# A minibinder for a mycobacterial barstar family protein

How can a small protein cover a surface that mixes oily side chains, open strand edges and scattered charges? Nonpolar groups need shelter from water, while backbone amides and charged groups need partners to replace the water they lose. This site, on a barstar family protein from Mycobacterium, poses both problems to an 83-residue binder.

Target sequence: MRTIAGARTKTLDALFDAFAEAWHFPPWFGRNRDAFDDCMRDFDNLINTSTGKPPAPGYLTDITDAHLLLVEQPDLFPWFANTMPFYRDYYRDEASPPAAFGLLLSAPADQLHEVRERWLTVGIQIAAVSV

Starting binder: MTARERAALAFVRQLIRALRRRLPNIIIGYGFADPEVAAALRRYLREEGFDHSVDEDGNIRFKIEDENGEIKTVTIEFPPSWN

In silico complex, binder last:
């Protein structure tokens, strides 16, 4: 599991840096959406290359303050949200060995409604976790 | 147990750890609708002896101890169209 503060993801460039640090993107990472897509499908190799450890079969990205994701570039949020199911399906159905992929999205209680609504407005179905 | 099932259980262990850290805050999860992750969560809760229930839609309710030792009830509600 890797934890990313949503405050570090307010712009696309910041989001690239936060994910590159958390998931060990290579230093020649192209800093564009196609390059991001390639890295997000390569976690087993990136972890093994950077740490020398065998990959864990579950890839959980824990995003705190998730209401801040791309908040300074909101027109890009649909791209980020729409690509997450493709990474899940890749790791589950195509990767060898299979892996599970997912996000945990948390925020202060008074912001959780807004996080839920952003993802649903894009058309991404999410499970609600409540206490 | 298959490789996919092992991967789903490894993910579930990380999810449970994260939930314990985030309580009492409300957490919105993404990607839990995967039938294999949902099945792995049910298996984990059963095998670890959690107080839990599953409704006919596959929504899961369970008790977990937070970092302060307080028992909280977590509900995971899946959207109806995830089948």
């Amino acid at each position: 599991m890797r934890t990313i503060a949503g405050a570090r993801t307010k712009t696309l460039d910041a989001l690239f840096d936060a994910f590159a640090e958390a998931w060990h993107f290579p230093p020649w990472f192209g800093r564009n959406r196609d390059a991001f897509d390639d890295c997000m499908r390569d976690f087993d190799n990136l972890i093994n290359t950077s740490t020398g450890k065998p990959p864990a079969p579950g890839y959980l990205t824990d995003i705190t303050d998730a209401h801040l994701l791309l908040v300074e570039q909101p027109d890009l949020f649909p791209w980020f949200a729409n690509t997450m199911p493709f990474y899940r399906d890749y790791y589950r159905d195509e990767a060898s060995p299979p892996a599970a992929f997912g996000l945990l999205l948390s925020a202060p209680a008074d912001q959780l409604h807004e996080v839920r609504e952003r993802w649903l407005t894009v058309g991404i179905q999410i499970a609600a976790v409540s206490v | 147990m298959t490789a996919r099932e092992r991967a789903a259980l490894a993910f579930v262990r990380q999810l449970i750890r994260a939930l314990r850290r985030r309580l009492p805050n409300i957490i919105i999860g993404y990607g839990f609708a995967d039938p294999e992750v949902a099945a792995a969560l049910r298996r984990y809760l059963r095998e670890e002896g959690f107080d839990h229930s599953v409704d006919e839609d596959g929504n899961i309710r369970f008790k977990i101890e937070d970092e302060n030792g307080e028992i909280k009830t977590v509900t995971i509600e899946f959207p109806p169209s995830w089948n």

All structures and effects on binding described here are computed predictions, and none is a laboratory measurement. Each step alters the working design, the best binder so far, and is compared with it. Changed residues always belong to the binder.

## The first helix and the loops

Step 1. How is the predicted binding outcome of Ile27Pro best described?

Result: Improved binding, and Pro27 joins the working design. In the loop after the first helix, Ile27 rests on target Ser106, whereas proline only grazes Ser106, Ala107, Ala109 and Leu112. Further along, binder Phe32 gains contact with target Pro85 and Arg88. Proline restricts the backbone, so it may help by positioning the following strand.

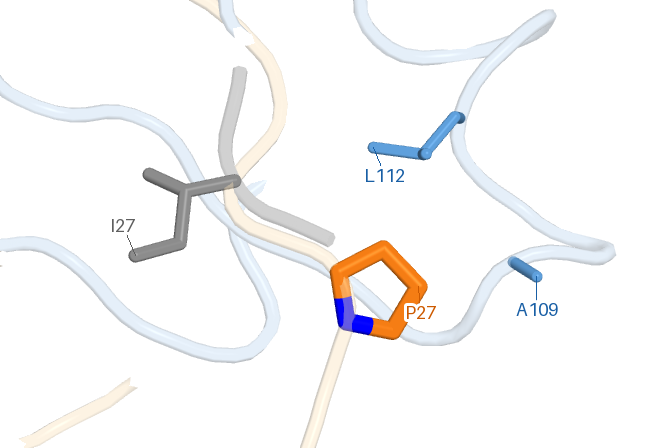
Ile27Pro near target Ala109 and Leu112, with the old side chain gray, the new one orange and target residues blue. Throughout, dashed lines are the polar contacts of just the one model drawn; the text goes by what most predictions agree on, which may be fewer bonds.

Step 2. Do Arg21Leu, Leu23Gln and Ser81Ile together weaken predicted binding?

Result: Yes, greatly, and they are dropped. In the first helix, position 21 loses its faint touch on target Met1 and Thr3, and polar Gln23 gives up leucine's packing on target Val131. In the tail, isoleucine cannot make serine's hydrogen bond to target Gln125. The binder shifts, and its Arg4 loses a salt bridge to target Asp93. No single change can be blamed.

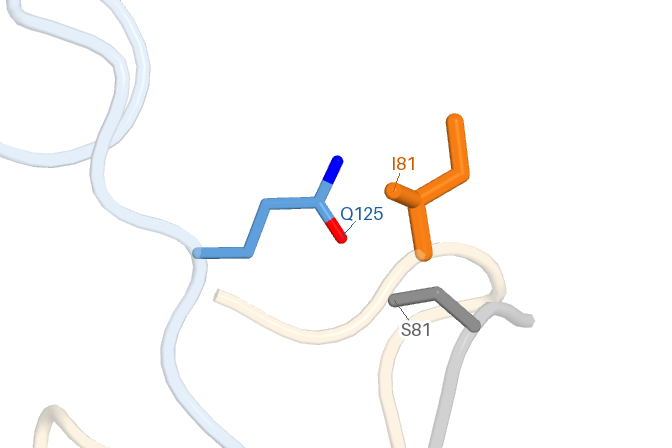
Ser81Ile beside target Gln125, with the old binder overlaid on the new pose.

Step 3. True or false: a variant with Ala18Pro, Arg22Tyr and Pro79Gly is predicted to outperform the working design.

Result: False, it falls far short. Pro18 keeps contact with target Met1 and adds Leu104, but proline lacks the amide hydrogen a helix needs. Tyr22 loses arginine's salt bridge to target Asp62 and hydrogen bond to Ser106. Gly79 gives up the tail's packing on target Gln125, Ile126 and Ala127. Backbone pairing also rearranges, and any of these effects could contribute.

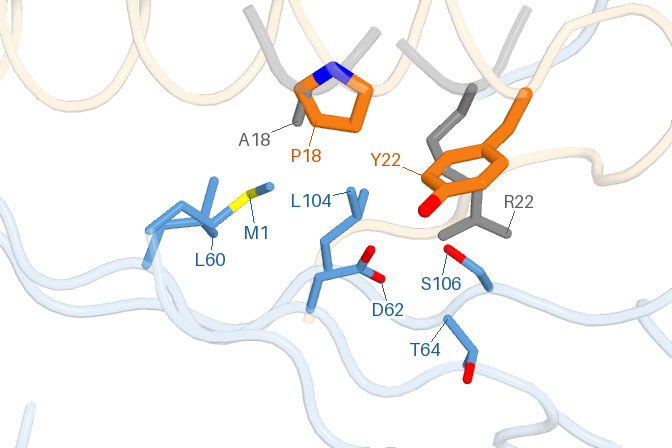
Arg22Tyr and Ala18Pro near target Met1, Leu60, Asp62, Thr64, Leu104 and Ser106.

## The strands and the helix face

Step 4. Weaker or stronger in prediction: the binder with Tyr30Phe, Phe32Met and Ile76Leu?

Result: Weaker, so none is kept. In the first strand, Tyr30 pairs with the backbone of target Leu105 and lies against Leu105, Leu112, Val115, Arg116, Ile126 and Ala128. Phe30 leaves that pocket. Met32 retains target Met84 and Leu103 but loses Pro85, Arg88, Phe101, Ile124 and its backbone bond to Leu103. In the fourth strand, position 76 loosens its hold on target Val129. Staying hydrophobic apparently does not guarantee the same fit.

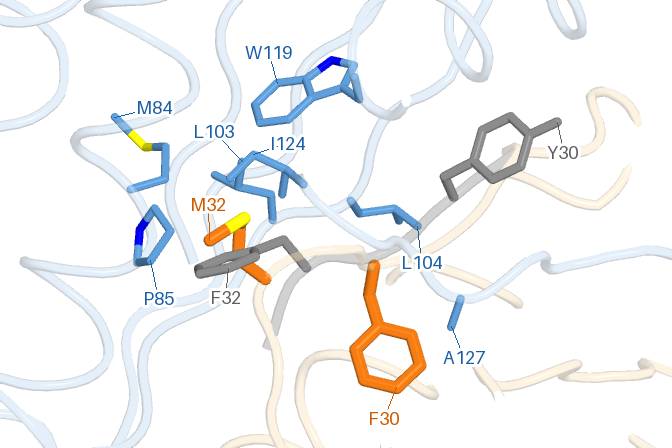
Tyr30Phe and Phe32Met overlaid near target Met84, Pro85, Leu103, Leu104, Trp119, Ile124 and Ala127.

Step 5. In brief, what is the expected effect of Leu23Met on binding?

Result: Essentially none, and Leu23 stays. Both side chains pack on target Val131, which suggests that either nonpolar shape serves this helix position.

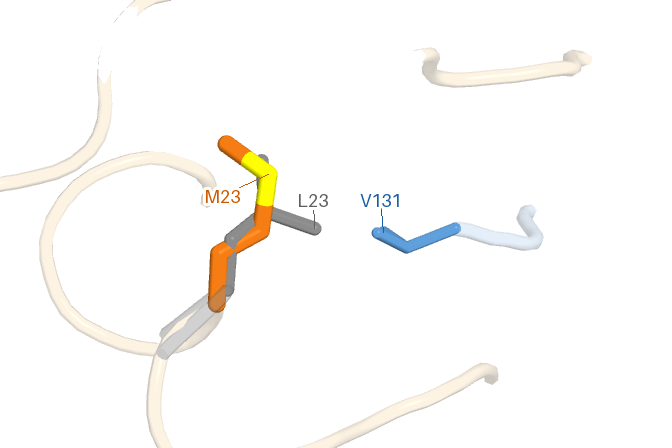
Leu23Met beside target Val131.

Step 6. Up, down or flat: predicted binding after Gln14Arg, Ile28Thr and Ile76Asp?

Result: Sharply down, and all are discarded. In the helix, Arg14 keeps a hydrogen bond to the backbone of target Gly58 but loses the one to Leu60, along with contact with Met1. Thr28 trades packing on target Leu104 and Val129 for Ser106 and a backbone bond to Val129. Asp76 only brushes Val129, where isoleucine sits snugly. Polar groups beside this oily patch are a plausible cost, though the changes are not tested separately.

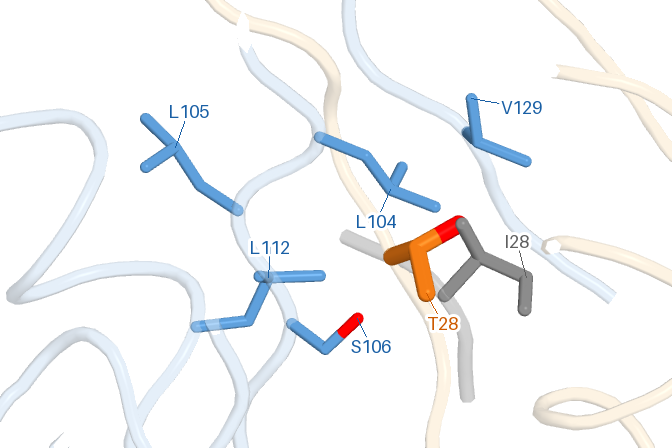
Ile28Thr near target Leu104, Leu105, Ser106, Leu112 and Val129.

Step 7. How would you characterise predicted binding after Ala18Arg?

Result: About unchanged, so Ala18 remains. Arginine keeps the contact with target Met1 and adds a salt bridge to Asp62. That attraction may barely repay the cost of shedding water and fixing a flexible side chain.

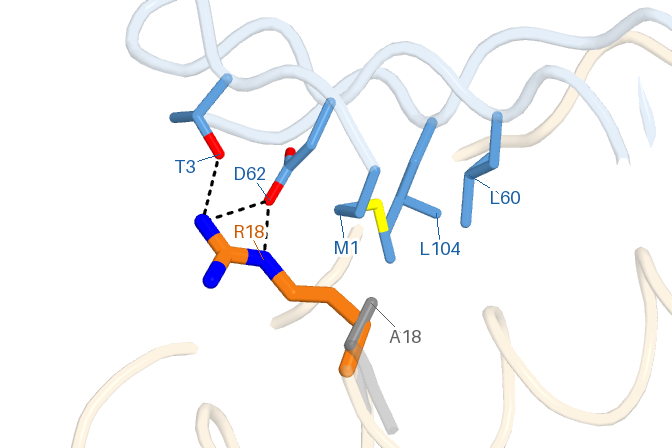
Ala18Arg near target Met1, Thr3, Leu60, Asp62 and Leu104.

Step 8. Is Ala3Met predicted to make this a weaker binder?

Result: No, binding is about the same, and Ala3 stays. At the start of the helix, both residues touch target Pro98. The longer side chain finds no new partner.

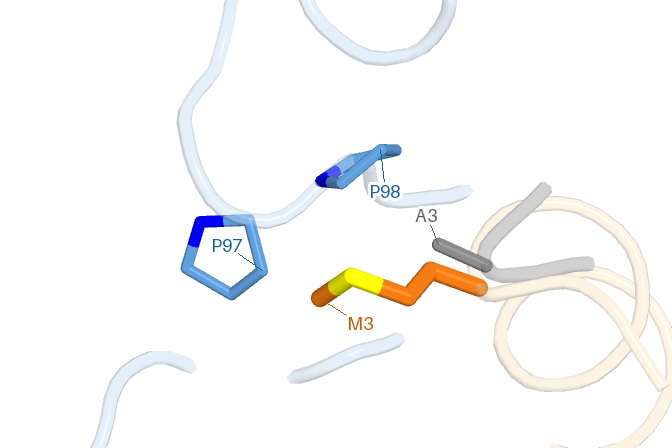
Ala3Met beside target Pro97 and Pro98.

## The tail, first strand and rim

Step 9. True or false: Trp82Val is expected to outperform the working design.

Result: False, it underperforms. Tryptophan in the tail rests on target Ala127, while the smaller valine makes no lasting contact. Backbone bonds from binder Gly29 to target Val129 and from binder Tyr30 to target Leu105 also disappear. The large ring may therefore steady the neighbouring strand pairing.

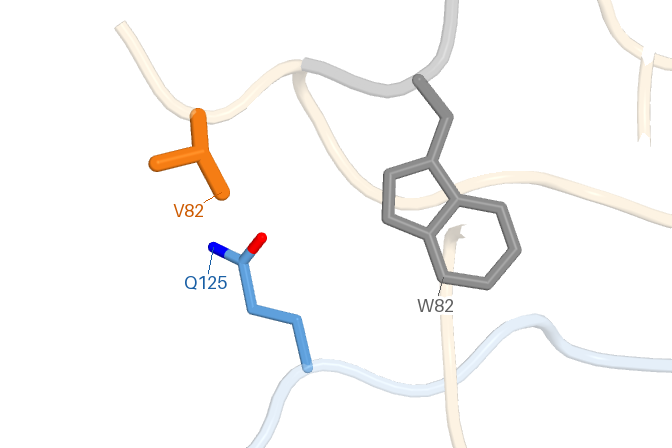
Trp82Val near target Gln125, with the old binder overlaid on the new pose.

Step 10. Weaker or stronger in the model: the binder with Gly31Leu?

Result: Stronger, and Leu31 enters the working design. Both residues make the same backbone bond to target Ala127, so the contacts do not explain the gain. Leucine is less flexible than glycine and may hold the first strand in its pairing shape.

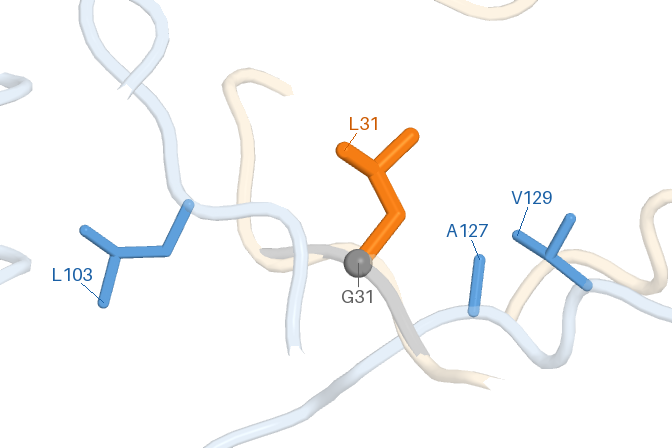
Gly31Leu near target Leu103, Ala127 and Val129.

Step 11. What, briefly, is Arg22Glu expected to do to binding?

Result: Very little, and Arg22 stays. Glutamate loses arginine's salt bridge to target Asp62, hydrogen bond to Ser106 and packing on Thr64, and sets a like charge beside Asp62. Tolerance of this reversal suggests that the charge pair contributes little, perhaps because water screens it.

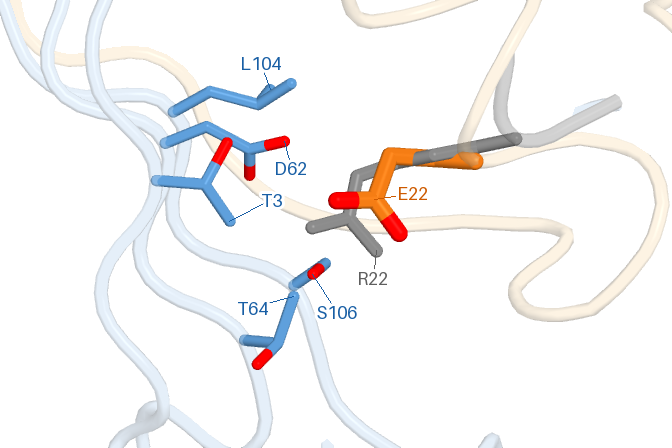
Arg22Glu near target Thr3, Asp62, Thr64, Leu104 and Ser106.

Step 12. Up, down or flat: modelled binding after Ile26Glu, Phe32Leu and Ile76Met?

Result: Up, and all three join the working design. Glu26, in the loop, gives up isoleucine's contact with target Val131. Leu32 keeps target Pro85 and Leu103, including the backbone bond, and reaches Trp119 while releasing Met84, Arg88, Phe101 and Ile124. Met76 still covers target Val129. Binder Tyr30 also gains a hydrogen bond to the backbone of target Leu112. The strand may be better seated, but the credit belongs to the set.

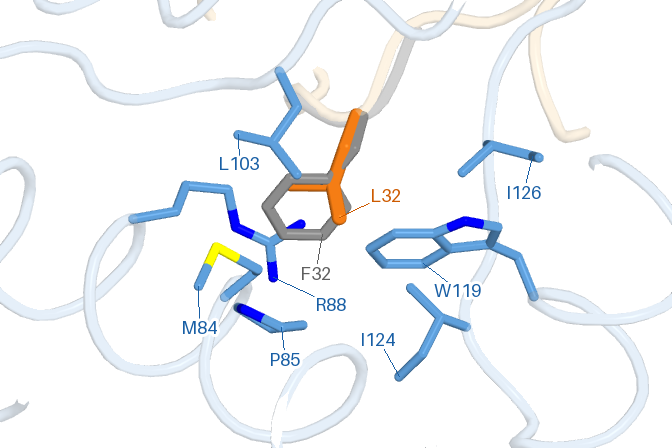
Phe32Leu near target Met84, Pro85, Arg88, Leu103, Trp119, Ile124 and Ile126.

## Either side of the first strand

Step 13. How is predicted binding best characterised after Ile28Val, Gly29Thr and Trp82Asp?

Result: Severely impaired, so the set is dropped. Position 28 moves from target Val129 to Leu112. Thr29 keeps glycine's backbone bond to Val129 and adds packing on target Leu104. Asp82 exchanges the ring's contact with target Ala127 for a hydrogen bond to Gln125. Binder Gln14 also loses its packing on target Met1 and Leu60. Losing tryptophan may contribute, as in step 9, but it is not isolated here.

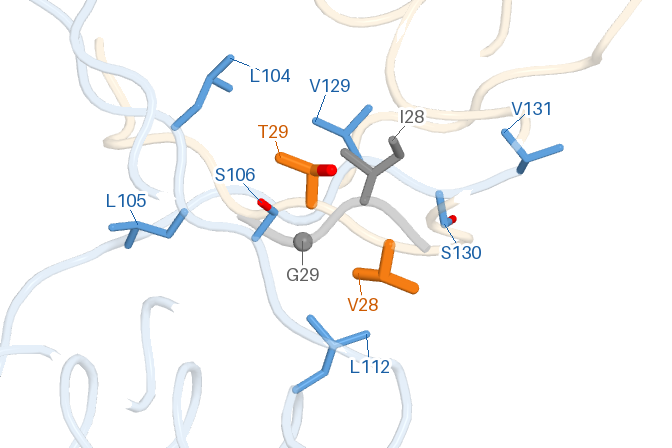
Gly29Thr and Ile28Val near target Leu104, Leu105, Ser106, Leu112, Val129, Ser130 and Val131.

Step 14. Does Glu36Tyr weaken predicted binding?

Result: No, it is about level, and Glu36 stays. In the second helix, either side chain lies against target Arg92, suggesting that this contact does not require a negative charge.

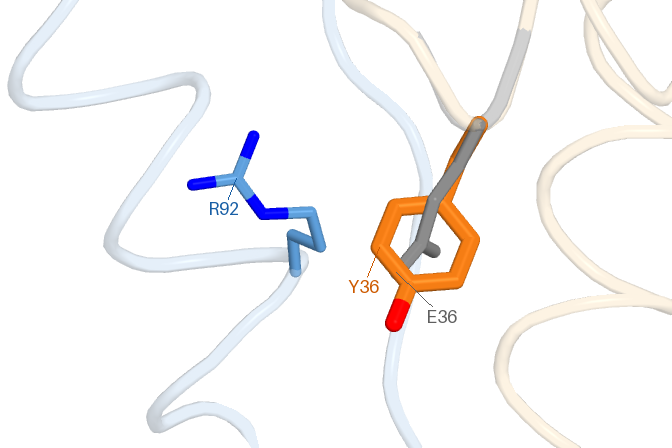
Glu36Tyr beside target Arg92.

Step 15. True or false: Gly29Val is predicted to bind better than the working design.

Result: False, it binds less well. Valine keeps the backbone bond to target Val129 and adds packing on Leu104, Ser106 and Val129. However, binder Pro27 loses target Ala109, and binder Ile28 moves from Val129 to Leu112, as with Thr29 in step 13. A branched side chain here probably pushes the loop out of place.

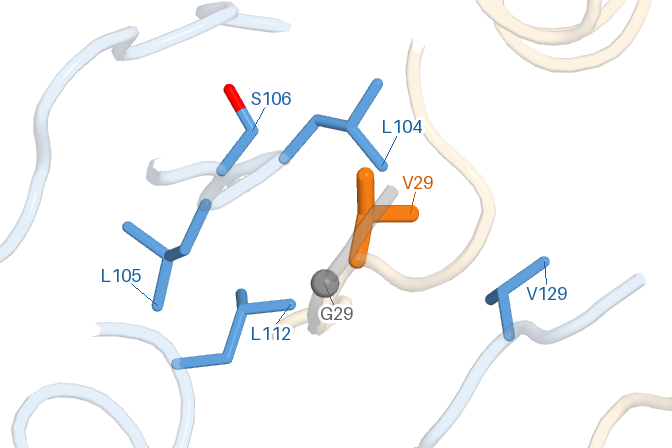
Gly29Val near target Leu104, Leu105, Ser106, Leu112 and Val129.

Step 16. Weaker or stronger, as predicted: the binder with Tyr30Leu?

Result: Weaker, and Tyr30 stays. Leucine preserves the backbone bond to target Leu105 and most of the pocket contacts, but loses Ala128 and the hydrogen bond to the Leu112 backbone. Together with step 4, this suggests that the pocket suits tyrosine's combination of ring and hydroxyl.

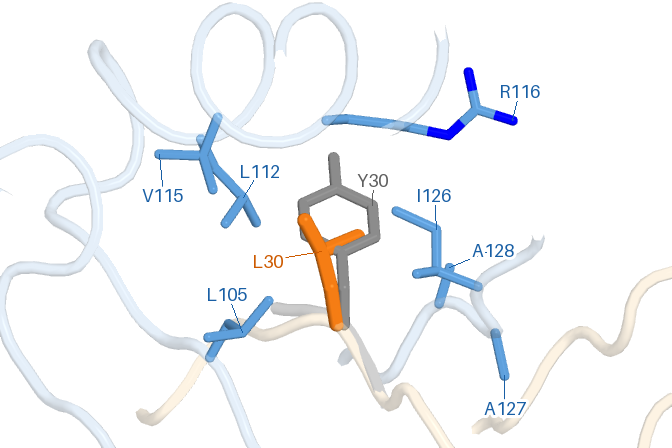
Tyr30Leu near target Leu105, Leu112, Val115, Arg116, Ile126, Ala127 and Ala128.

## What the target asks of a binder

The best design comes from step 12 and carries Ile26Glu, Ile27Pro, Gly31Leu, Phe32Leu and Ile76Met. It is predicted to bind far better than the starting design, with a confidently modelled interface.

Final binder: MTARERAALAFVRQLIRALRRRLPNEPIGYLLADPEVAAALRRYLREEGFDHSVDEDGNIRFKIEDENGEIKTVTMEFPPSWN

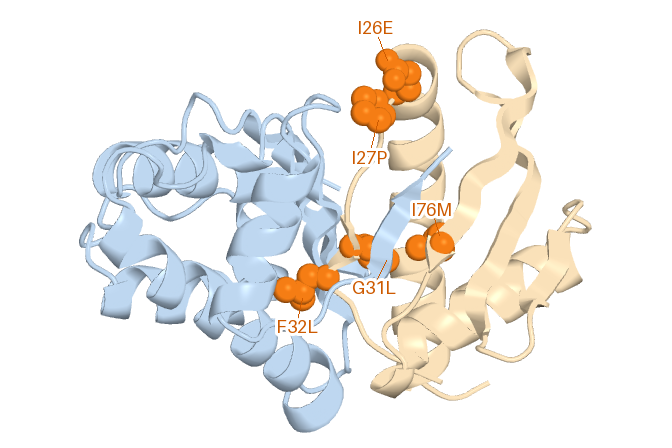
The final complex, with the target pale blue, the binder pale orange and side chains that differ from the start as orange spheres.

The predictions favor backbone pairing between binder residues 29 to 32 and target Leu103, Leu105, Ala127 and Val129. Around that pairing they favor proline at 27, glycine at 29, tyrosine in the pocket at 30 and leucine at 31. The tail does best with a large ring at 82, against target Ala127.

On less direct evidence, they favor leucine at 32 and nonpolar residues at 28 and 76 to cover target Val129. Binder Phe11, never varied, lies across target residues 58 to 60 and 100 to 102, while binder Arg4 and Asp34 pair with target Asp93 and Arg92.

The substitutions tried singly at 3, 18, 22, 23 and 36 offer little predicted gain. The predictions argue against branching at 29 and shrinking 30 or 82, and more tentatively against proline within the first helix or polar groups beside target Val129.